A binder at this site had to cover exposed aromatic side chains while also accommodating the charged, mostly basic residues beside them. The target was a phospholipid/glycerol acyltransferase domain-containing protein from Rhodobacterales, and the binder was a 92-residue minibinder. All structures and binding changes described here were computational predictions, not experimental observations.

Target sequence: MTSTRQGHPLDGALRSRLHLPETSLFRLGLVRAALHTTDAVSQLFLGQTFFSLRAAEALLDEIGDKTGLALVEDLLSRRGGTKIIPHGLGYVPAQGAVIIASTHPTGLFEFLAHITALQRQRSDIKVVANLEAQDFLGKDNIVPVRISKKNQALSARSTHEAMQNHLKSGGALLIFGSGRVPYRTQDKLVEPAWRNGTSKISKRCDAPIVPAALDAKNSQYYYTLRKFSRYFSMRNDNIGAQIGSLRYAAELLEKLGGTYDVHYAPPKAPGTDSATLKSTAEGLVPGLYLSE

Starting binder: MSEEDRRKLIELFRLLMLHSFKKKMPGNKKLAEEFLQFLDFVMVVMGQMSDEDLREFFDDFLNMAGISDEDVEEATKDNPELREFYERYKRR

In silico complex, binder last:
Amino acid sequence: MTSTRQGHPLDGALRSRLHLPETSLFRLGLVRAALHTTDAVSQLFLGQTFFSLRAAEALLDEIGDKTGLALVEDLLSRRGGTKIIPHGLGYVPAQGAVIIASTHPTGLFEFLAHITALQRQRSDIKVVANLEAQDFLGKDNIVPVRISKKNQALSARSTHEAMQNHLKSGGALLIFGSGRVPYRTQDKLVEPAWRNGTSKISKRCDAPIVPAALDAKNSQYYYTLRKFSRYFSMRNDNIGAQIGSLRYAAELLEKLGGTYDVHYAPPKAPGTDSATLKSTAEGLVPGLYLSE
Amino acid sequence: MSEEDRRKLIELFRLLMLHSFKKKMPGNKKLAEEFLQFLDFVMVVMGQMSDEDLREFFDDFLNMAGISDEDVEEATKDNPELREFYERYKRR
């Protein structure tokens, strides 16, 4: 019994995160072998896996073709059930254009938390996320962000047009303020500066902004790997964050079965500046972020 | 930290990781040589860290590797300078 081509549930995410060609099975195979070898050595030496690629893919295989809310509900039902407790959900308008602007503490788990919490208030949430997210959350639930080396301006315009169209039709957008997962120092998270794009599109579309935060963080393994990778890459945190993203699935799996608080603040006026949005969101989860 | 204290912390890290490796994976000389090359690389990166990040990295890695005070005592039995340094370090 032989297969000349075998797809795995996370192949697309690995190709995207590591910038691998879509047609290169050999390079993908080398990456997969390295990740599995790292997990085996880590399990033997440290008693747990770093990337947990095998466990994550086994779970996705069990979930099958589910996408969007169905996938989220299946994931959260695992390992004895994961409880998401929303606070301030009534601040999210039940109808009309709105932006939910959130902290991004873990990489993947906040999608599950927000989708689960917000479904009671809105049925029209679109998440601004990388294109590969549509394989999991469903094409209709994503406004894709794709940065092409060849045409970054056209890609950004397409994203902004899709965001504007959804808001002008009275829809809800979920946006992560900085677009990046924070690093840790002094046992606190450091949220990067939030981008001005949220403020600008909110003013253009006359959409209020609900600041939001998930009260969660990643494991010691994630922050240690992130810190090491940052210094290894000459303090280029973009490269460090890229390497750290390989652990996002493991971080999600490690959170299943727990209880997590997600917070929503009173809406801010369209055009509210990014610094105000960030500080409001961080204030929802006292003690988690490094105070300035 | 002084430059001497930074050097001692990094050297202590190497000593503890090698001690832990030998306890967990005894008898494999080839894997031990590869682990030593890995440790040399990690120590270079540690040398570039700020004092604050270096201390956090050291503490976090010992915790992840399951290294107890007894392990440190055992690993430093022939190195009184590093043992004395560790006693100062953990009381700070």
């Amino acid at each position: 019994m032989t297969s000349t081509r075998q797809g795995h549930p996370l192949d697309g995410a690995l190709r995207s995160r590591l910038h691998l060609p879509e047609t290169s099975l050999f390079r993908l195979g080398l990456v997969r072998a390295a990740l599995h070898t790292t997990d085996a050595v880590s399990q033997l030496f440290l008693g747990q896996t770093f990337f947990s690629l095998r466990a994550a893919e086994a779970l996705l295989d069990e979930i099958g073709d589910k996408t969007g809310l169905a996938l989220v509900e299946d994931l959260l039902s695992r390992r004895g059930g994961t409880k998401i407790i929303p606070h301030g959900l009534g601040y999210v308008p039940a109808q009309g254009a709105v932006i939910i602007a959130s902290t991004h503490p873990t990489g993947l788990f906040e999608f599950l938390a927000h989708i689960t919490a917000l479904q009671r208030q809105r049925s029209d949430i679109k998440v601004v996320a990388n294109l590969e997210a549509q394989d999991f959350l469903g094409k209709d639930n994503i406004v894709p962000v794709r940065i092409s080396k060849k045409n970054q301006a056209l890609s950004a315009r397409s994203t902004h047009e899709a965001m504007q169209n959804h808001l002008k039709s009275g829809g809800a957008l979920l946006i992560f303020g900085s677009g990046r997962v924070p690093y840790r120092t002094q046992d606190k998270l450091v949220e990067p500066a939030w981008r001005n794009g949220t403020s600008k599109i909110s003013k253009r579309c006359d959409a209020p902004i609900v600041p939001a935060a998930l009260d969660a963080k990643n494991s010691q393994y994630y922050y240690t790997l992130r810190k090491f990778s940052r210094y290894f890459s000459m303090r280029n945190d973009n490269i460090g964050a890229q390497i750290g993203s390989l652990r996002y699935a493991a971080e999600l799996l490690e959170k299943l079965g727990g209880t997590y608080d997600v917070h929503y603040a009173p809406p801010k006026a369209p055009g509210t500046d990014s610094a105000t949005l960030k500080s409001t969101a961080e204030g929802l989860v006292p003690g988690l972020y490094l105070s300035e | 930290m002084s430059e001497e204290d930074r050097r001692k912390l990094i050297e202590l890290f190497r000593l503890l990781m090698l001690h832990s490796f030998k306890k967990k994976m005894p008898g494999n000389k080839k894997l031990a040589e590869e682990f030593l090359q890995f440790l040399d690389f990690v120590m270079v990166v540690m040398g570039q860290m700020s004092d604050e990040d270096l201390r956090e990295f050291f503490d976090d890695f010992l915790n992840m590797a399951g290294i107890s005070d007894e392990d440190v005592e055992e690993a430093t039995k022939d190195n009184p300078e590093l043992r004395e340094f560790y006693e100062r370090y953990k009381r700070r």

In the starting model, binder helix 1 lay against the target's Phe45, and helix 2 covered its Phe228, Tyr231 and Phe232. Helix 3 ran along the target helix from Gln220 to Tyr231, presenting carboxylates to the target's Arg184 and Lys227. Each variant was made from, and compared with, the best design so far.

M64N, in helix 3, ranked far lower than the starting design. Met64 had rested against the target's Gln220, Tyr221 and Thr224, whereas the variant could not be placed reliably on the target. A short, polar amide probably could not replace methionine's long, nonpolar side chain.

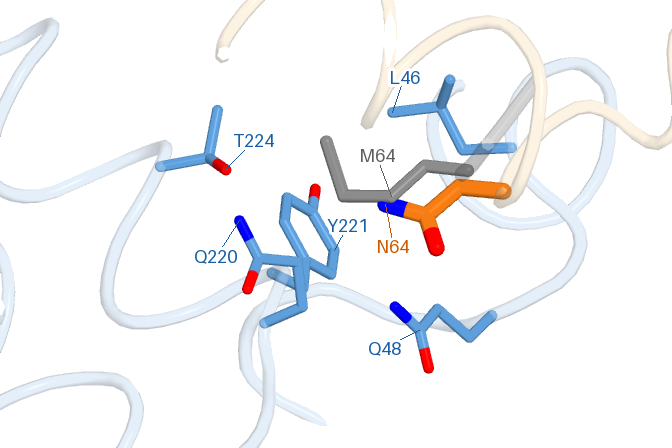
M64N near target Gln220, Tyr221 and Thr224, with the old side chain in gray, the new one in orange and target residues in blue. These views use one predicted model apiece and draw its polar contacts as dashes; the description keeps to bonds found in a majority of the models.

S50P, in the loop before helix 3, was predicted to stabilize the complex and was carried forward. Serine's backbone hydrogen bond to target Tyr231 gave way to proline packing against that residue. Proline rings sit well on aromatic faces, and a stiffer loop may also have helped.

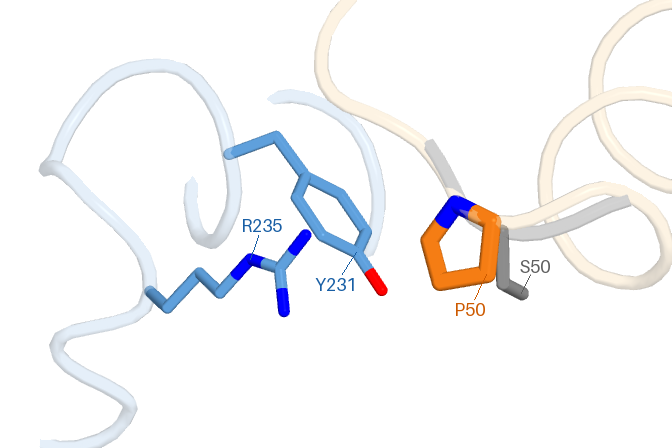
S50P beside target Tyr231 and Arg235.

D60N, in helix 3, was predicted to be deleterious. The amide still hydrogen-bonded to target Gln220 and added a bond to target Thr224, but aspartate's salt bridge with target Arg184 disappeared. Neutral hydrogen bonds apparently did not repay the lost charge pair.

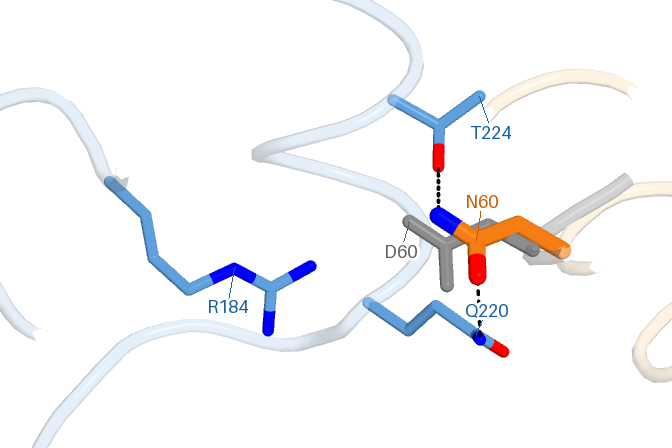
D60N with target Arg184, Gln220 and Thr224.

D60L, at the same position, ranked far lower, and no dependable binding mode emerged. Leucine could offer neither the salt bridge to target Arg184 nor the hydrogen bonding that asparagine had preserved, which may explain the steeper fall. Asp60 stayed in the binder.

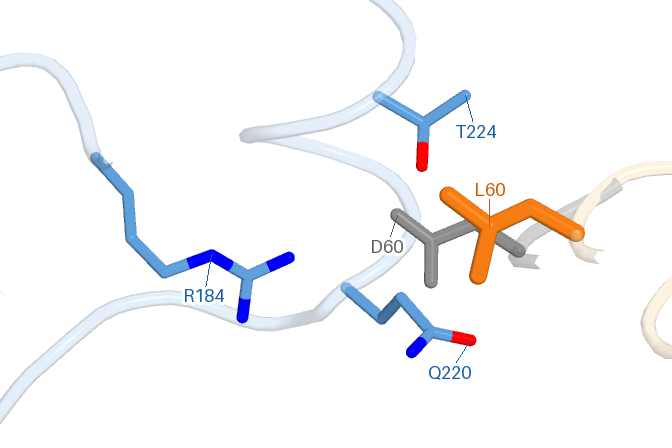
D60L with target Arg184, Gln220 and Thr224.

Q48K, at the end of helix 2, ranked higher and joined S50P in the best design so far. The binder's glutamine had packed against target Tyr231 and made a backbone hydrogen bond to target Arg235, while lysine only grazed them. These contacts did not explain the gain.

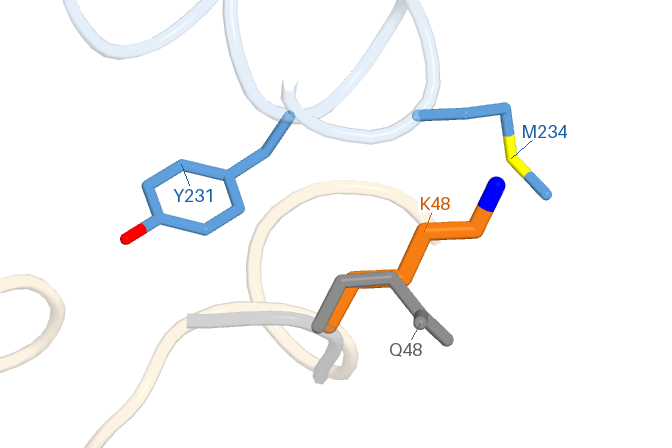
Q48K near target Tyr231 and Met234.

The paired edits P50R/N63Q were predicted to destabilize the complex. In the binder's loop, Arg50 traded proline's packing on target Tyr231 for a backbone hydrogen bond and brought a positive charge close to target Arg235. In helix 3, Gln63 met target Gln220 much as asparagine had. Lost packing and repulsion were plausible causes, but neither edit was tested alone, and both were dropped.

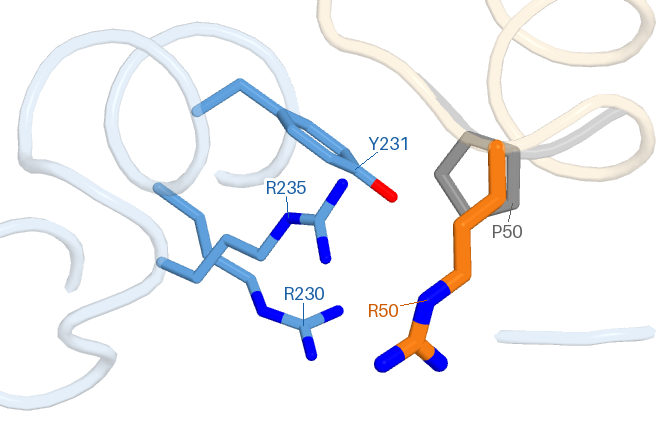
P50R near target Arg230, Tyr231 and Arg235.

V45A, in helix 2, ranked lower. Alanine still touched the target's Phe228, Tyr231 and Phe232, but a lone methyl group presumably filled the space among those rings less fully than branched valine. A few contacts formed elsewhere, while binder Glu56 lost its hydrogen bond to the backbone of target Gln186.

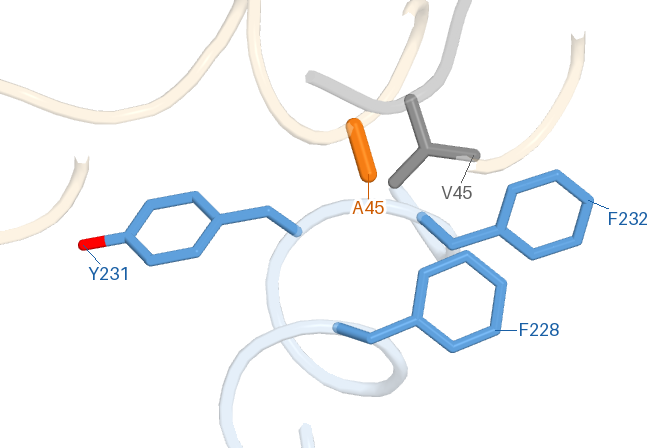
V45A among target Phe228, Tyr231 and Phe232.

For F41M, a turn earlier in helix 2, the predicted effect was neutral. Methionine lay against target Phe228 and Phe232 just as phenylalanine had, suggesting that nonpolar bulk mattered more here than an aromatic ring. The best design so far kept Phe41.

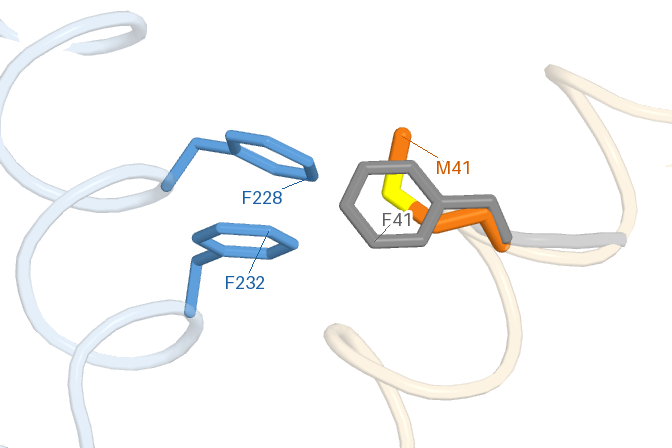
F41M beside target Phe228 and Phe232.

A65P, in helix 3, was predicted to be severely damaging. Alanine had made only glancing contact with target Phe45 and Leu46, yet the variant had no convincing bound arrangement. Proline lacks the backbone NH that helical hydrogen bonding requires, so it probably distorted the helix right beside the binder's Met64.

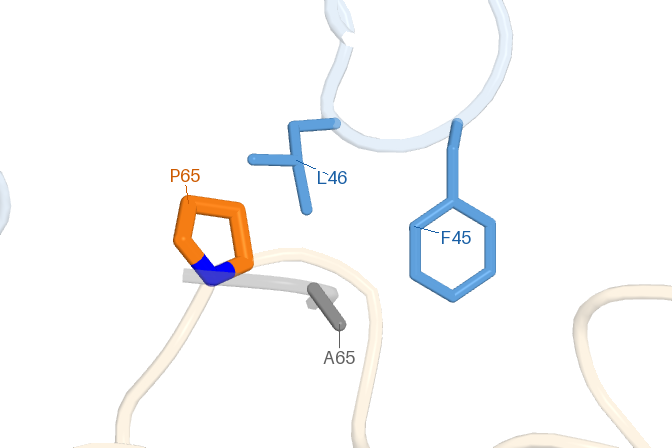
A65P near target Phe45 and Leu46, with the variant laid onto the earlier design's pose.

With K24R, in helix 1, the design ranked lower. Arginine reproduced lysine's packing against target Phe45 and its hydrogen bond to that residue's backbone, but the binder's Met17 and Ser20 both lost touch with Phe45. The broader guanidinium group may have nudged the helix out of a close fit.

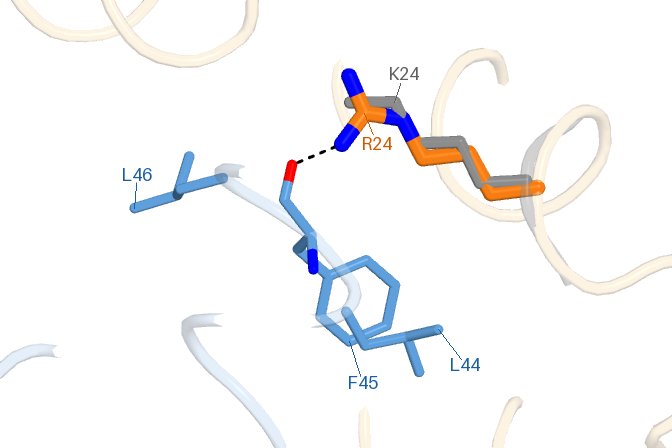
K24R beside target Leu44, Phe45 and Leu46.

E34L/R55K, in helices 2 and 3 respectively, was predicted to be beneficial, and both edits were kept. Neither position touched the target consistently, before or after. Binder Glu56, however, gained a salt bridge with target Arg184 and lost its hydrogen bond to the backbone of target Gln186. The benefit may therefore have been indirect, and it could not be assigned to either edit alone.

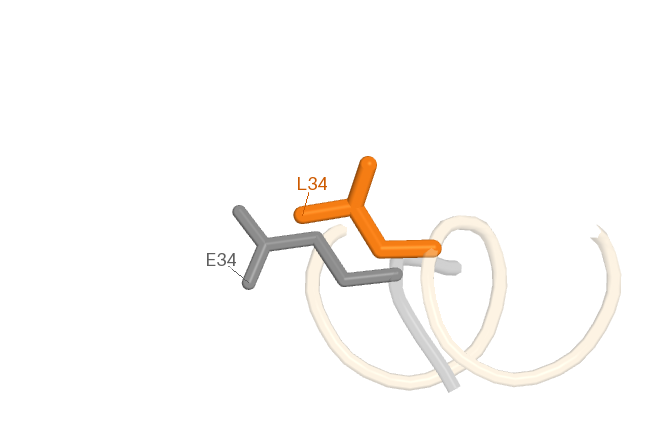
E34L, with no target residue close enough to be drawn.

E56K, in helix 3, was predicted to destabilize the complex greatly. Glutamate had formed salt bridges with the target's Arg184 and Lys227. Lysine paired with target Asp187 instead, but also sat near the like charge of Arg184. The new pairing seemed poor compensation for reversing a charge between basic neighbours.

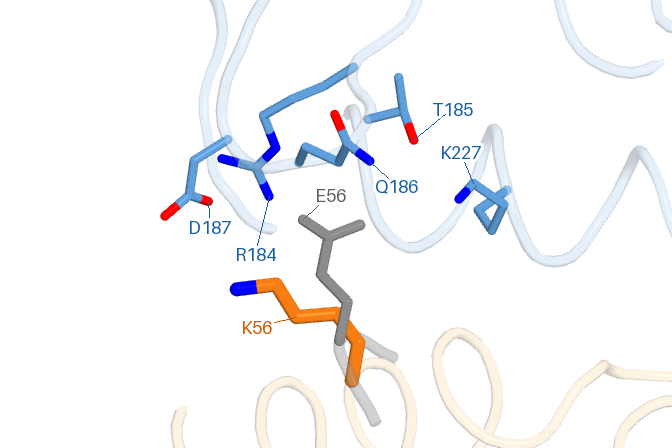
E56K with target Arg184, Asp187 and Lys227.

F57I, at the next position in helix 3, ranked far lower. Isoleucine retained contact with target Thr224 and Lys227 but no longer reached target Phe228, and binder Met17 and Ser20 came away from target Phe45. The site likely needed the reach and flat face of the ring, which a smaller, branched hydrophobe could not supply.

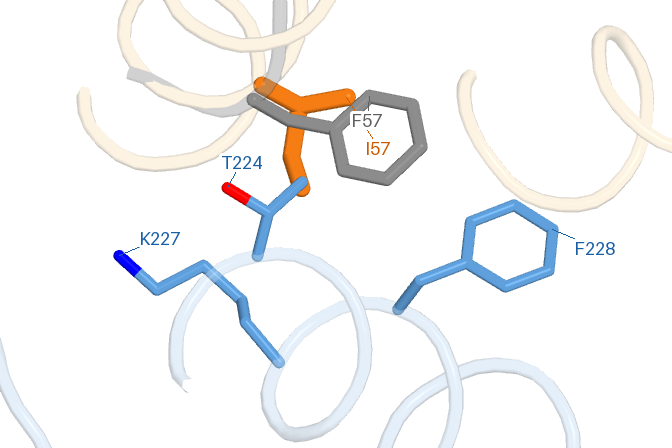
F57I beside target Thr224, Lys227 and Phe228.

M64H was predicted to be highly deleterious. Where methionine had nestled against target Gln220, Tyr221 and Thr224, histidine yielded no trustworthy model of the complex. Histidine is larger than asparagine but also polar, so the two results together suggested a need for a flexible, nonpolar chain.

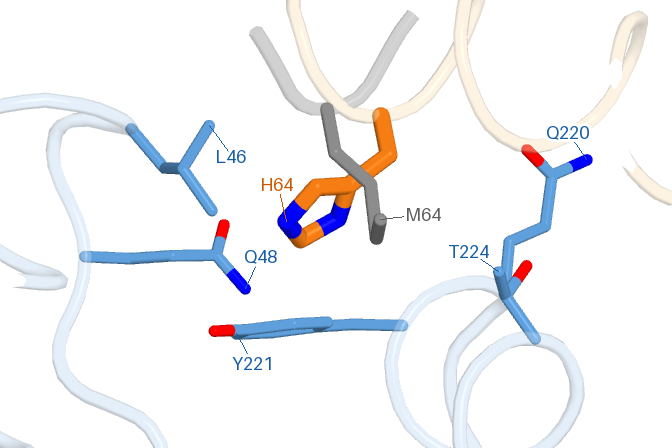
M64H near target Gln220, Tyr221 and Thr224.

S20E, in helix 1, ranked lower than the best design so far. Serine had sat against target Phe45, whereas glutamate scarcely brushed it, and binder Met17 lost its contact there too. A longer, charged side chain was probably a poor neighbour for this nonpolar ring.

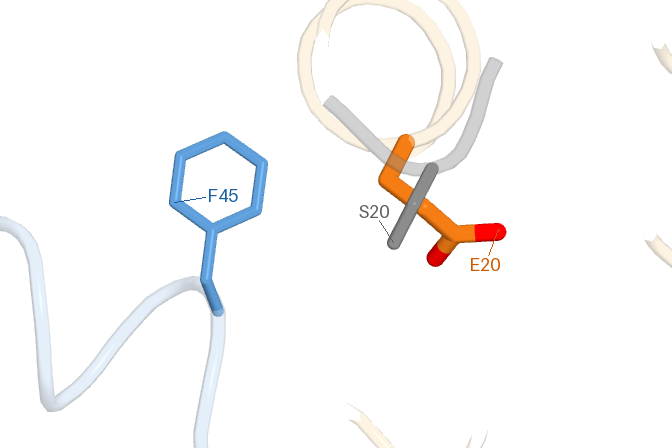
S20E beside target Phe45.

The best design overall carried E34L/Q48K/S50P/R55K. It ranked far higher than the starting design, and its interface was predicted with confidence.

Final binder: MSEEDRRKLIELFRLLMLHSFKKKMPGNKKLAELFLQFLDFVMVVMGKMPDEDLKEFFDDFLNMAGISDEDVEEATKDNPELREFYERYKRR

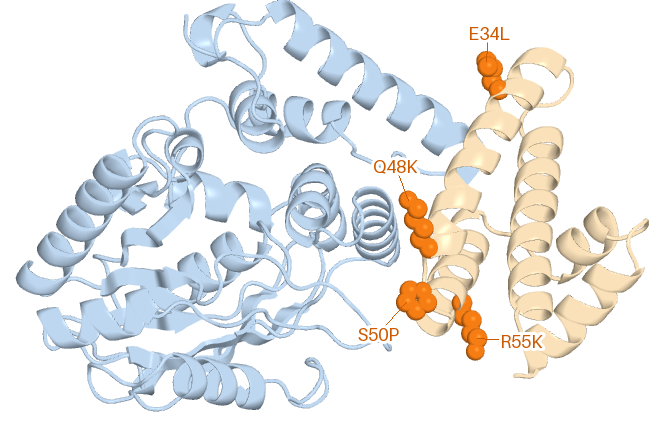
The whole final complex, with the target in pale blue, the binder in pale orange and the side chains that differ from the start as orange spheres.

Against this target, the predictions favored close nonpolar packing along the target helix from Gln220 to Phe232. On the binder, that meant an aromatic ring at 57, methionine at 64, valine rather than alanine at 45, phenylalanine or methionine at 41, and a loop proline at 50. They also favored carboxylates at binder positions 56 and 60, facing the target's basic patch of Arg184 and Lys227. Binder Asp53 paired with Lys227 too, but was never varied. Around target Phe45, the binder's small Ser20 and its Lys24 were preferred to the larger replacements tried. Lysine at binder position 48 and the E34L/R55K pair were favored despite making little direct contact.

The predictions argued against polar residues at binder position 64, smaller side chains at 45 or 57, removing the negative charge at 60 or reversing it at 56, glutamate at 20, and proline within helix 3 at 65.